The target was a two-component response regulator from Rhodospirillales, possibly a single domain of the full protein. The binder, a nanobody, sat against a largely helical surface and its neighbouring loops.

Target sequence: MAGPARIMVIEDEPLIAMGIQMMLEGLGHEVPAVVDCAADAVAAAARERFDLVLADVRLKGDEDGIHAVERILALQPVAVLFLTGNPDELRLRGFDHMPVLAKPFVPASLERALKRLLAPI

Starting nanobody: QVQLVESGGGLVQPGGSLRLSCAASGFTFSRYFMNWYRQVPGQGLEWVTSISYDGYTFYADSVKGRFTVSRDNPKSTVSLQMNSLKPEDTGVYYCMAIRISAPIQRHWGQGTQVTVSS

This is the structural model for those sequences.
């Protein structure tokens, strides 16, 4: 897992999305897609490959972050980190073992999650 | 043993209909995203449609309005109703199951042939 990862950020709050992008780029990763809805996330995944998707569980519109991730995984293999204000929601929906980062989070928590998900083989 | 078995393929004239079925066993079907792909002659594997664990459906533009995907969780099956078939729909159709988990789990069927006569 040496070198920069290509990361998609799915987050519908613009300031939060910008903050996440800046943290990831500060860690040496590329963020070629920052999208605010499931449809744009799927369109990006159809056009290029990613190493990781950071997905807010809640998104505007009919499709949420879980639906977005499902559609992305049907198009390409990719690691997934969920962002949520309420981790119990993921547990109740049967996703309780997925990597998750509770909002609000500090940069150190993001870095730790990335090391785990992008660890060397 | 995990299995996905597709059925319902065959030969049909343009404008005709077929209904494919995919029977699943050996895993907790209700937790999986179910997907249909096709291998069209001379092309790579193409995504056709998906149905989420909670019933939302998604379609490739090329099949929207003609194909309908559904699932029956008690019977552990996913079905694909294909109407207004075209020669371009000819191919081997695969169902595929994805569980969002760590690690991500994928299971593939063996495929069923659909031929739309020329």
């Amino acid at each position: 897992m040496a070198g920069p990862a290509r990361i998609m950020v799915i987050e519908d709050e613009p300031l939060i999305a910008m903050g996440i992008q800046m943290m990831l780029e500060g860690l040496g990763h590329e963020v070629p897609a920052v999208v605010d809805c499931a449809a744009d996330a799927v369109a990006a995944a159809a056009r290029e490959r990613f190493d990781l998707v950071l997905a807010d569980v809640r998104l505007k519109g009919d499709e949420d972050g879980i639906h977005a991730v499902e559609r992305i995984l049907a198009l390409q293999p990719v690691a997934v980190l969920f962002l949520t204000g309420n981790p119990d929601e993921l547990r109740l929906r049967g996703f309780d073992h997925m990597p998750v980062l509770a909002k609000p989070f500090v940069p150190a928590s993001l870095e730790r999650a990335l090391k785990r998900l992008l660890a060397p083989i | 043993q995990v299995q996905l078995v597709e059925s319902g393929g065959g030969l049909v004239q343009p404008g005709g209909s077929l209904r494919l079925s995919c029977a699943a066993s050996g895993f907790t079907f209700s937790r999986y995203f179910m997907n249909w792909y096709r291998q069209v002659p001379g092309q790579g594997l193409e995504w056709v449609t998906s149905i989420s664990y909670d019933g939302y459906t998604f379609y490739a533009d090329s099949v929207k309005g003609r194909f309908t995907v559904s699932r029956d969780n008690p019977k552990s099956t996913v079905s694909l109703q294909m109407n207004s078939l075209k020669p371009e729909d000819t191919g081997v159709y695969y169902c595929m199951a994805i569980r969002i988990s760590a690690p991500i789990q994928r299971h593939w069927g063996q495929g069923t042939q659909v031929t739309v006569s020329s």

The site included the target's charged or polar Glu63, His67, Glu70, Arg71 and Arg93, and its nonpolar Val69, Leu73, Phe82, Phe95 and Met98. Numbering runs sequentially along each chain, not by an antibody scheme. All structures and binding outcomes here were computed, and none was measured. Each variant mutated the working design, meaning the best nanobody so far.

## Variant 1: positions 54 and 58

Mutating aspartate 54 to isoleucine and phenylalanine 58 to alanine was predicted to diminish binding greatly. In the binder's CDR2 loop, Asp54 had hydrogen-bonded to target His67, while Phe58 had rested against target Glu63 and Arg71. Isoleucine cannot make that bond and alanine has no ring, so either loss could have mattered. No reliable complex emerged to show new contacts.

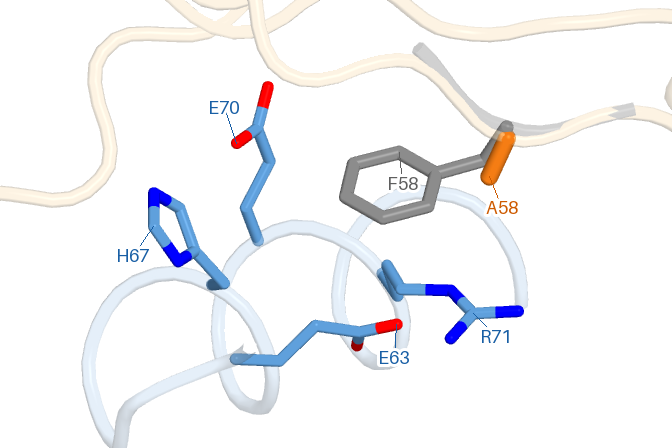
Phenylalanine 58 to alanine, overlaid on the earlier pose, with the old side chain gray, the new one orange, and target Glu63, His67, Glu70 and Arg71 blue. The close-ups each come from a single predicted structure, whose polar contacts are dashed; the discussion ignores those that don't recur across predictions.

## Variant 2: positions 56 and 104

With tyrosine 56 changed to asparagine and isoleucine 104 to tyrosine, the nanobody was predicted to bind far worse. Its Tyr56 had lain against target His67 and hydrogen-bonded to the backbone of target Asp62, while Ile104 in CDR3 had touched target Leu73. The variant could not be placed with confidence, and the two effects could not be separated.

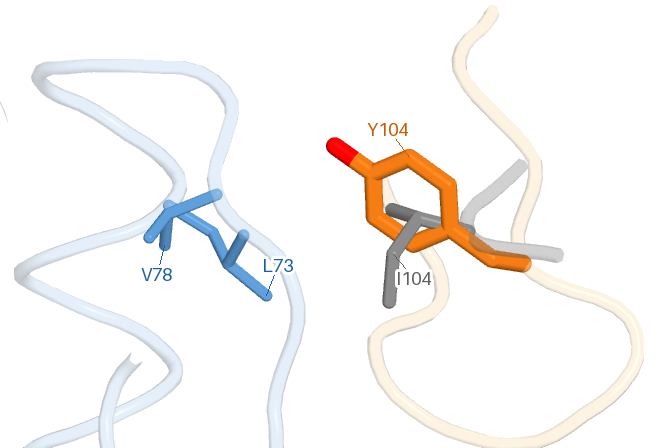
Isoleucine 104 to tyrosine, overlaid on the earlier pose beside target Leu73 and Val78.

## Variant 3: positions 54 and 58

Aspartate 54 to tyrosine, together with phenylalanine 58 to tyrosine, was computed to be highly unfavorable. The first put a bulky ring where a small acid had bonded to target His67, and the second added a hydroxyl near target Glu63 and Arg71. Crowding was plausible, but there was no dependable pose to confirm it.

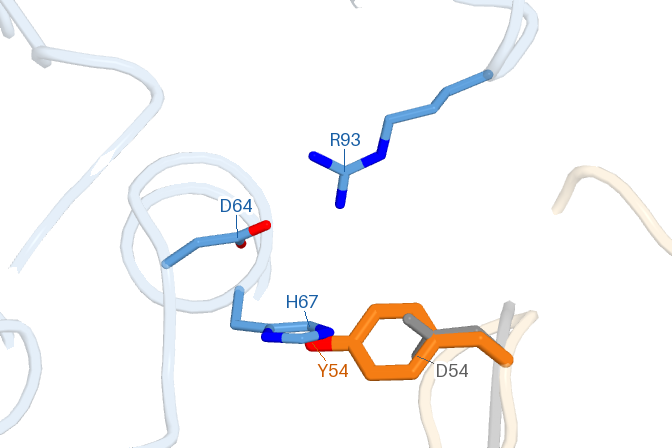
Aspartate 54 to tyrosine, superimposed on the earlier pose with target Asp64, His67 and Arg93.

## Variant 4: position 106

For arginine 106 to asparagine, the predicted effect was strongly negative. This CDR3 arginine had hydrogen-bonded to the backbone of target Leu73 and leaned on target Pro77. The new contacts were uncertain, but asparagine was probably too short to do the same.

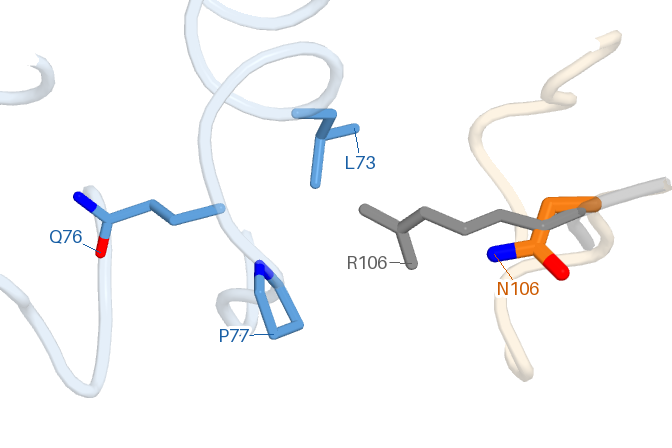
Arginine 106 to asparagine, overlaid on the earlier pose near target Leu73, Gln76 and Pro77.

## Variant 5: positions 33 and 54

Changing phenylalanine 33 to methionine and aspartate 54 to alanine was predicted to diminish binding sharply. The pair removed both a CDR1 ring that had lain against target Glu70 and the side chain bonded to target His67. No convincing pose remained, and neither mutation could be blamed alone.

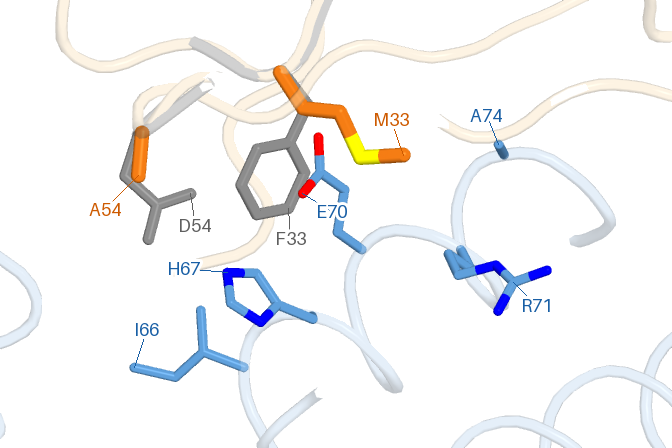
Phenylalanine 33 to methionine and aspartate 54 to alanine, overlaid on the earlier pose with target His67, Glu70 and Arg71.

## Variant 6: position 33

Phenylalanine 33 to tyrosine, by itself, was computed to be very unfavorable. It added only a hydroxyl to the ring beside target Glu70, yet the binder lost its well-defined placement. That group may have lacked room or a suitable partner, since burying a hydroxyl without a hydrogen bond is costly.

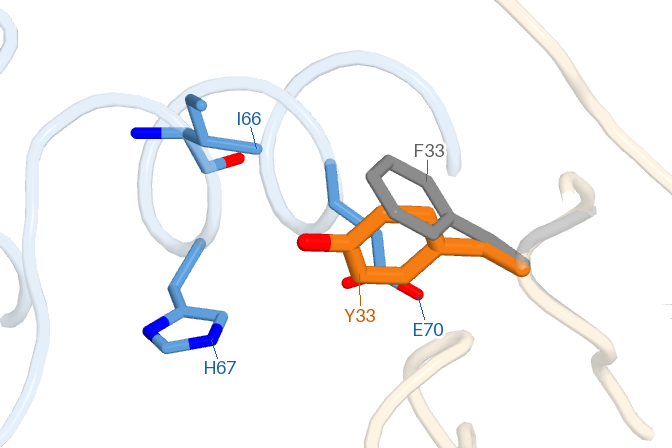
Phenylalanine 33 to tyrosine, set on the earlier pose beside target Ile66, His67 and Glu70.

## Variant 7: positions 33 and 56

A variant combining phenylalanine 33 to tyrosine with tyrosine 56 to arginine was predicted to bind much worse. The original residues had contacted target Glu70, Asp62 and His67, and their replacements could not be located reliably. Because Tyr33 alone had already been damaging in the binder, this said little about arginine at 56.

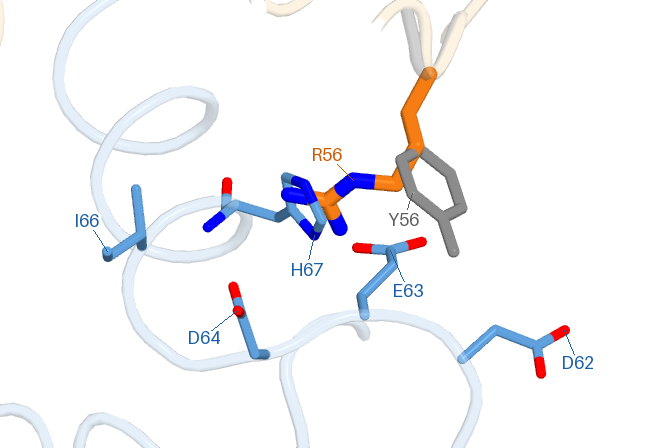
Tyrosine 56 to arginine, overlaid on the earlier pose near target Asp62, Glu63, Asp64 and His67.

## Variant 8: position 56

Tyrosine 56 to aspartate had a large negative predicted effect. It removed the ring that had covered target His67 and introduced a negative charge near target Asp62 and Glu63. Lost packing and charge repulsion were both reasonable explanations, although the modelled complex was too uncertain to show either.

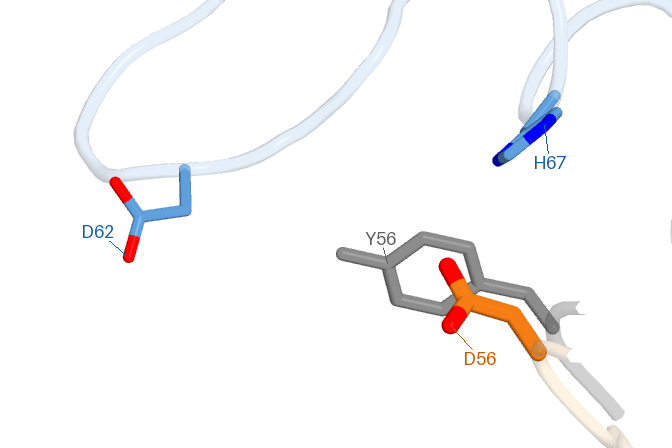
Tyrosine 56 to aspartate, with target Asp62 and His67.

## Variant 9: positions 56 and 58

Mutating tyrosine 56 to isoleucine and phenylalanine 58 to histidine was predicted to boost binding. The binder's Ile56 gave up the backbone hydrogen bond to target Asp62 but stayed against target His67. Its His58 kept the contact with target Arg71 and hydrogen-bonded to target Glu63, which phenylalanine had merely touched.

A polar ring plausibly suited this charged patch, though neither mutation was tested alone. Both were carried into the working design.

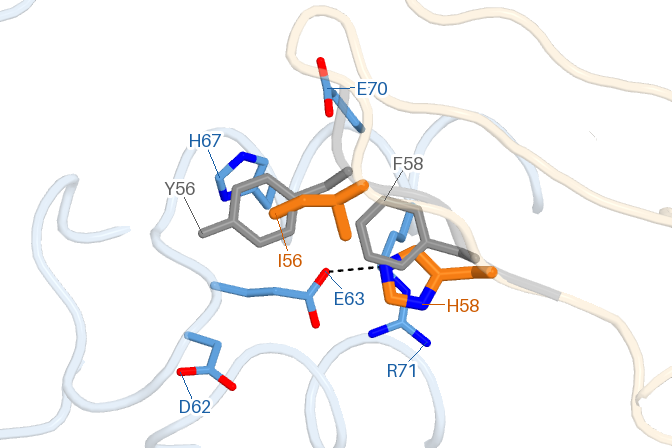
Phenylalanine 58 to histidine and tyrosine 56 to isoleucine, with target Asp62, Glu63, His67 and Arg71.

## Variant 10: position 101

Serine 101 to glycine was computed to be unfavorable. The CDR3 serine had only grazed target Met98, and glycine brushed target His97, Met98 and Pro99. Elsewhere, binder Arg31 gained a salt bridge to target Asp96. These contacts did not explain the decline.

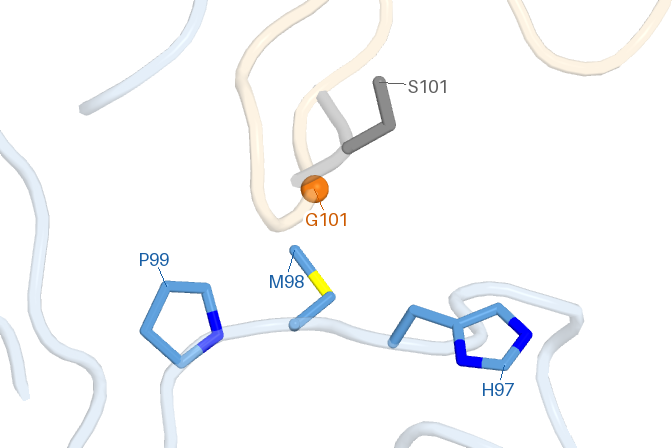
Serine 101 to glycine, beside target His97, Met98 and Pro99.

## Variant 11: position 100

Changing isoleucine 100 to glycine was predicted to diminish binding severely. This CDR3 side chain had nestled among target Val69, Glu70, Phe82 and Met98. Glycine would presumably leave that mostly hydrophobic pocket empty, and no trustworthy pose was found.

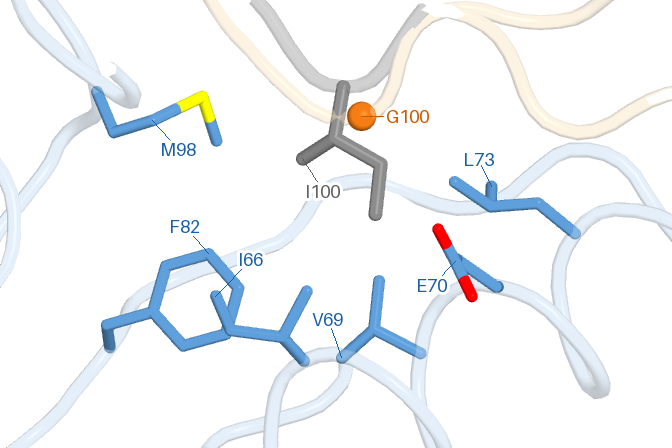
Isoleucine 100 to glycine, overlaid on the earlier pose among target Val69, Glu70, Leu73, Phe82 and Met98.

## Variant 12: position 104

The predicted effect of isoleucine 104 to tyrosine, now made alone, was strongly negative. Isoleucine had made a nonpolar contact with target Leu73. The larger ring may have fitted poorly there, but its position could not be established.

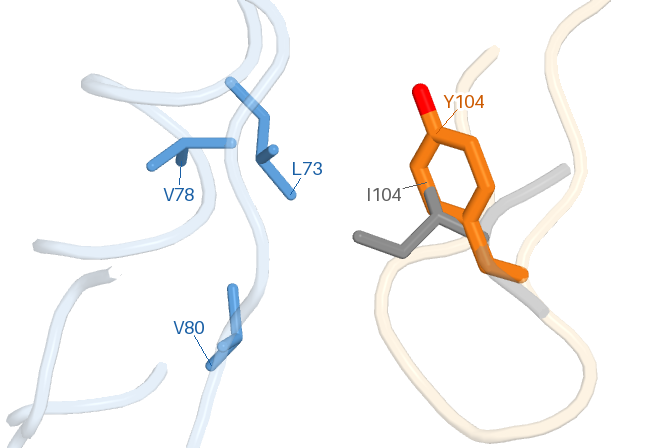
Isoleucine 104 to tyrosine, superimposed on the earlier pose with target Leu73, Val78 and Val80.

## Variant 13: position 53

With tyrosine 53 mutated to arginine, the nanobody was predicted to bind better. The CDR2 tyrosine had touched target Glu70 and Phe95 and hydrogen-bonded to target Arg93. Arginine kept the Phe95 contact and formed a salt bridge with Glu70.

There were apparent costs. The new positive charge lay close to target Arg93, binder Ser52 lost its hydrogen bond to target Glu70, and binder Arg31 and Asp54 lost their packing against target Gly94 and His67, respectively. The salt bridge probably outweighed these, and Arg53 joined the working design.

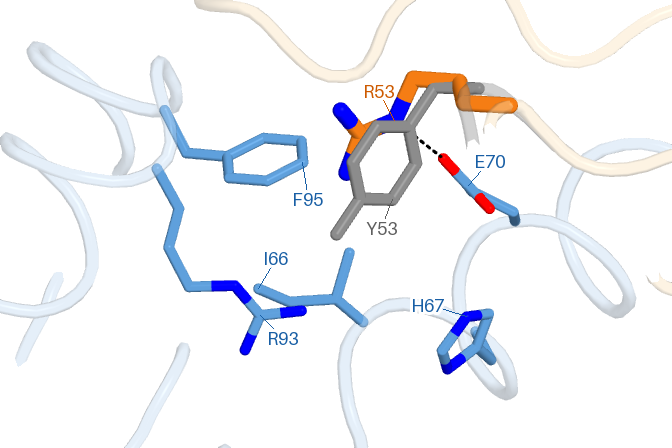
Tyrosine 53 to arginine, with target Glu70, Arg93 and Phe95.

## Variant 14: position 104

Isoleucine 104 to threonine was computed to be highly unfavorable. Isoleucine had rested on target Leu73, whereas the smaller, more polar threonine made no consistent contact, and the binder shifted. Its Phe33 gained a contact with target Leu73, but its Trp47 and Ile100 lost theirs with target Leu75 and Phe95, respectively. The damage may have come from this wider rearrangement.

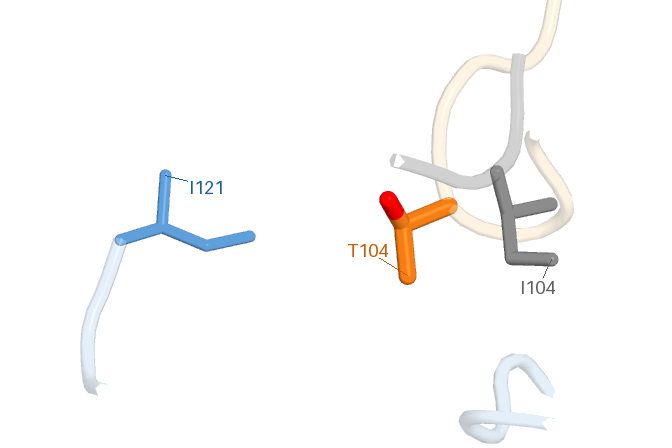
Isoleucine 104 to threonine, with the old binder overlaid on the new pose and target Ile121 drawn.

## Variant 15: positions 101 and 104

Pairing serine 101 to glycine with isoleucine 104 to threonine left predicted binding about the same. Binder Gly101 skimmed target Met98, as serine had, and Thr104 kept only a faint contact with target Leu73. Binder Ala102 gained a contact with target Pro99.

Each mutation had been unfavorable alone, although glycine was tested before Arg53 was present. Perhaps its flexibility let the loop accommodate threonine. The pair was not kept.

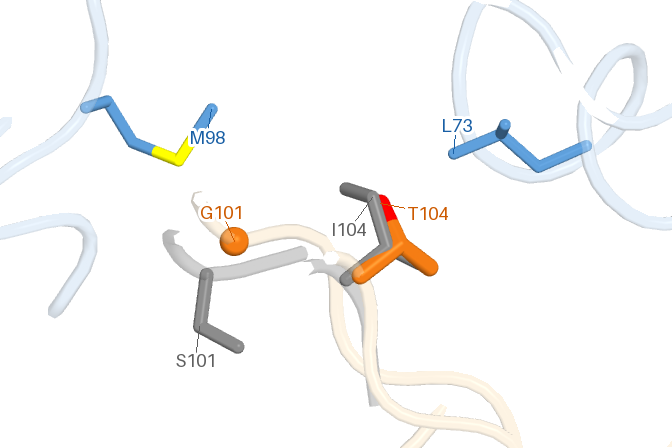
Isoleucine 104 to threonine and serine 101 to glycine, with target Leu73 and Met98.

## Variant 16: positions 33 and 50

Phenylalanine 33 to tyrosine plus serine 50 to threonine was predicted to diminish binding greatly. The binder's Phe33 had lain against target Glu70 and Arg71, while its Ser50 in CDR2 had scarcely reached target Ala74. No reliable pose resulted. The tyrosine, harmful alone earlier, may have been enough to explain this.

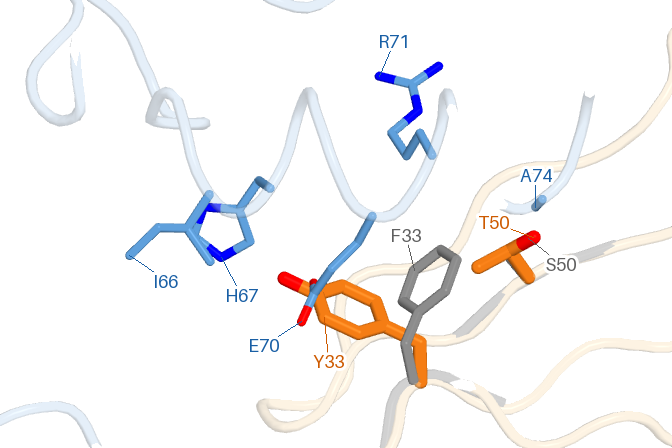
Phenylalanine 33 to tyrosine and serine 50 to threonine, overlaid on the earlier pose near target Glu70, Arg71 and Ala74.

## Variant 17: position 101

Serine 101 to tryptophan had a large negative predicted effect. Serine had made only a glancing contact with target Met98, but a light contact need not mean spare room. The bulky indole may have disturbed CDR3, though the structure was too uncertain to tell.

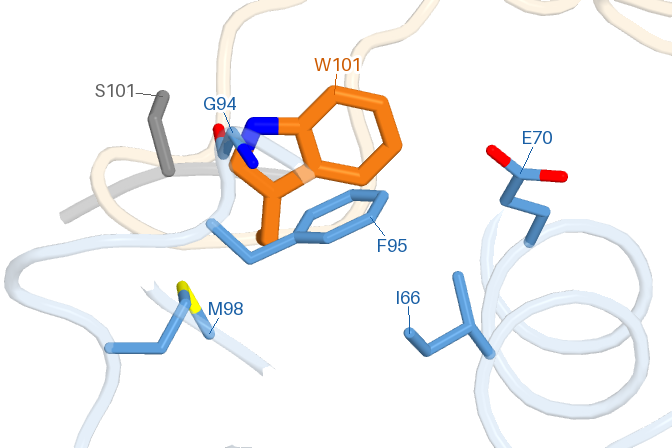
Serine 101 to tryptophan, set on the earlier pose with target Gly94, Phe95 and Met98.

## Variant 18: position 53

After arginine 53 was changed to valine, the nanobody was predicted to bind far worse. Short, uncharged valine could not keep the salt bridge to target Glu70 and probably could not reach target Phe95. Its own contacts remained unresolved.

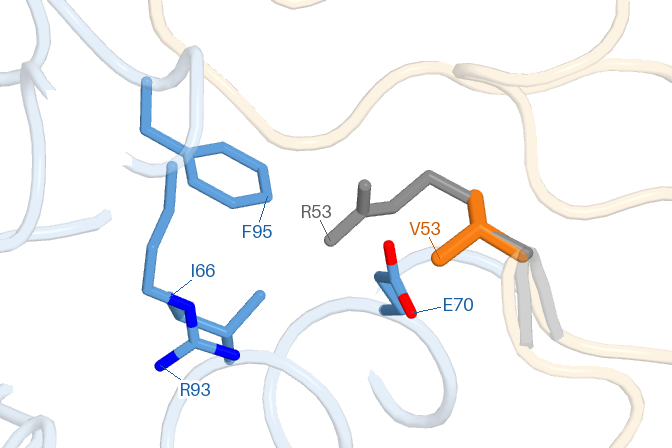
Arginine 53 to valine, overlaid on the earlier pose beside target Glu70, Arg93 and Phe95.

## The final design and the target's preferences

The best design overall was variant 13, carrying tyrosine 53 to arginine, tyrosine 56 to isoleucine and phenylalanine 58 to histidine. It was predicted to bind better than the start, with moderate confidence in the modelled interface.

Final sequence: QVQLVESGGGLVQPGGSLRLSCAASGFTFSRYFMNWYRQVPGQGLEWVTSISRDGITHYADSVKGRFTVSRDNPKSTVSLQMNSLKPEDTGVYYCMAIRISAPIQRHWGQGTQVTVSS

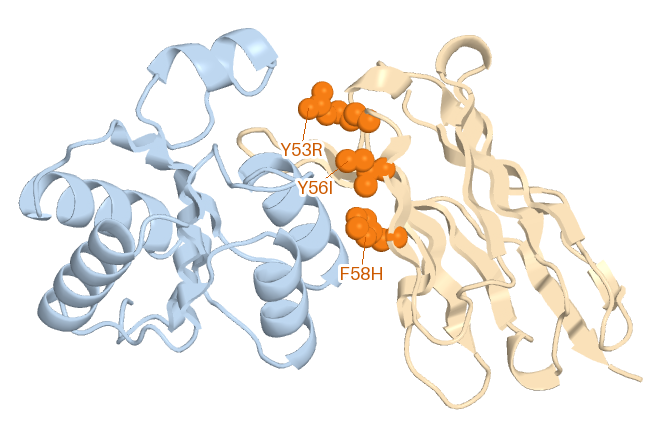
The whole final complex, with the target pale blue, the binder pale orange and the side chains that differ from the start as orange spheres.

The predictions favored a binder with nonpolar CDR3 side chains on the target's hydrophobic patch: Ile100 among target Val69, Leu73, Phe82, Phe95 and Met98, and Ile98 and Ile104 against target Leu73. They also favored the long Arg106, bonded to that leucine's backbone, and Phe33 against target Glu70 and Arg71. The binder's framework residues Tyr37 and Trp47 contacted target Ala74 and Leu75 but, like its Ile98, were never varied.

In CDR2, the predictions favored arginine at 53 opposite target Glu70, and isoleucine at 56 against target His67 together with histidine at 58, which ended up hydrogen-bonded to target Glu63 and Arg71. Binder Asp54 kept its bond to target His67, although its replacements were tested only alongside other mutations.

The changes to avoid, by these predictions, were tyrosine at 33 or 104, valine at 53, aspartate at 56, glycine at 100, tryptophan at 101 and asparagine at 106. Glycine at 101 and threonine at 104 were tolerated only together, and brought no predicted gain.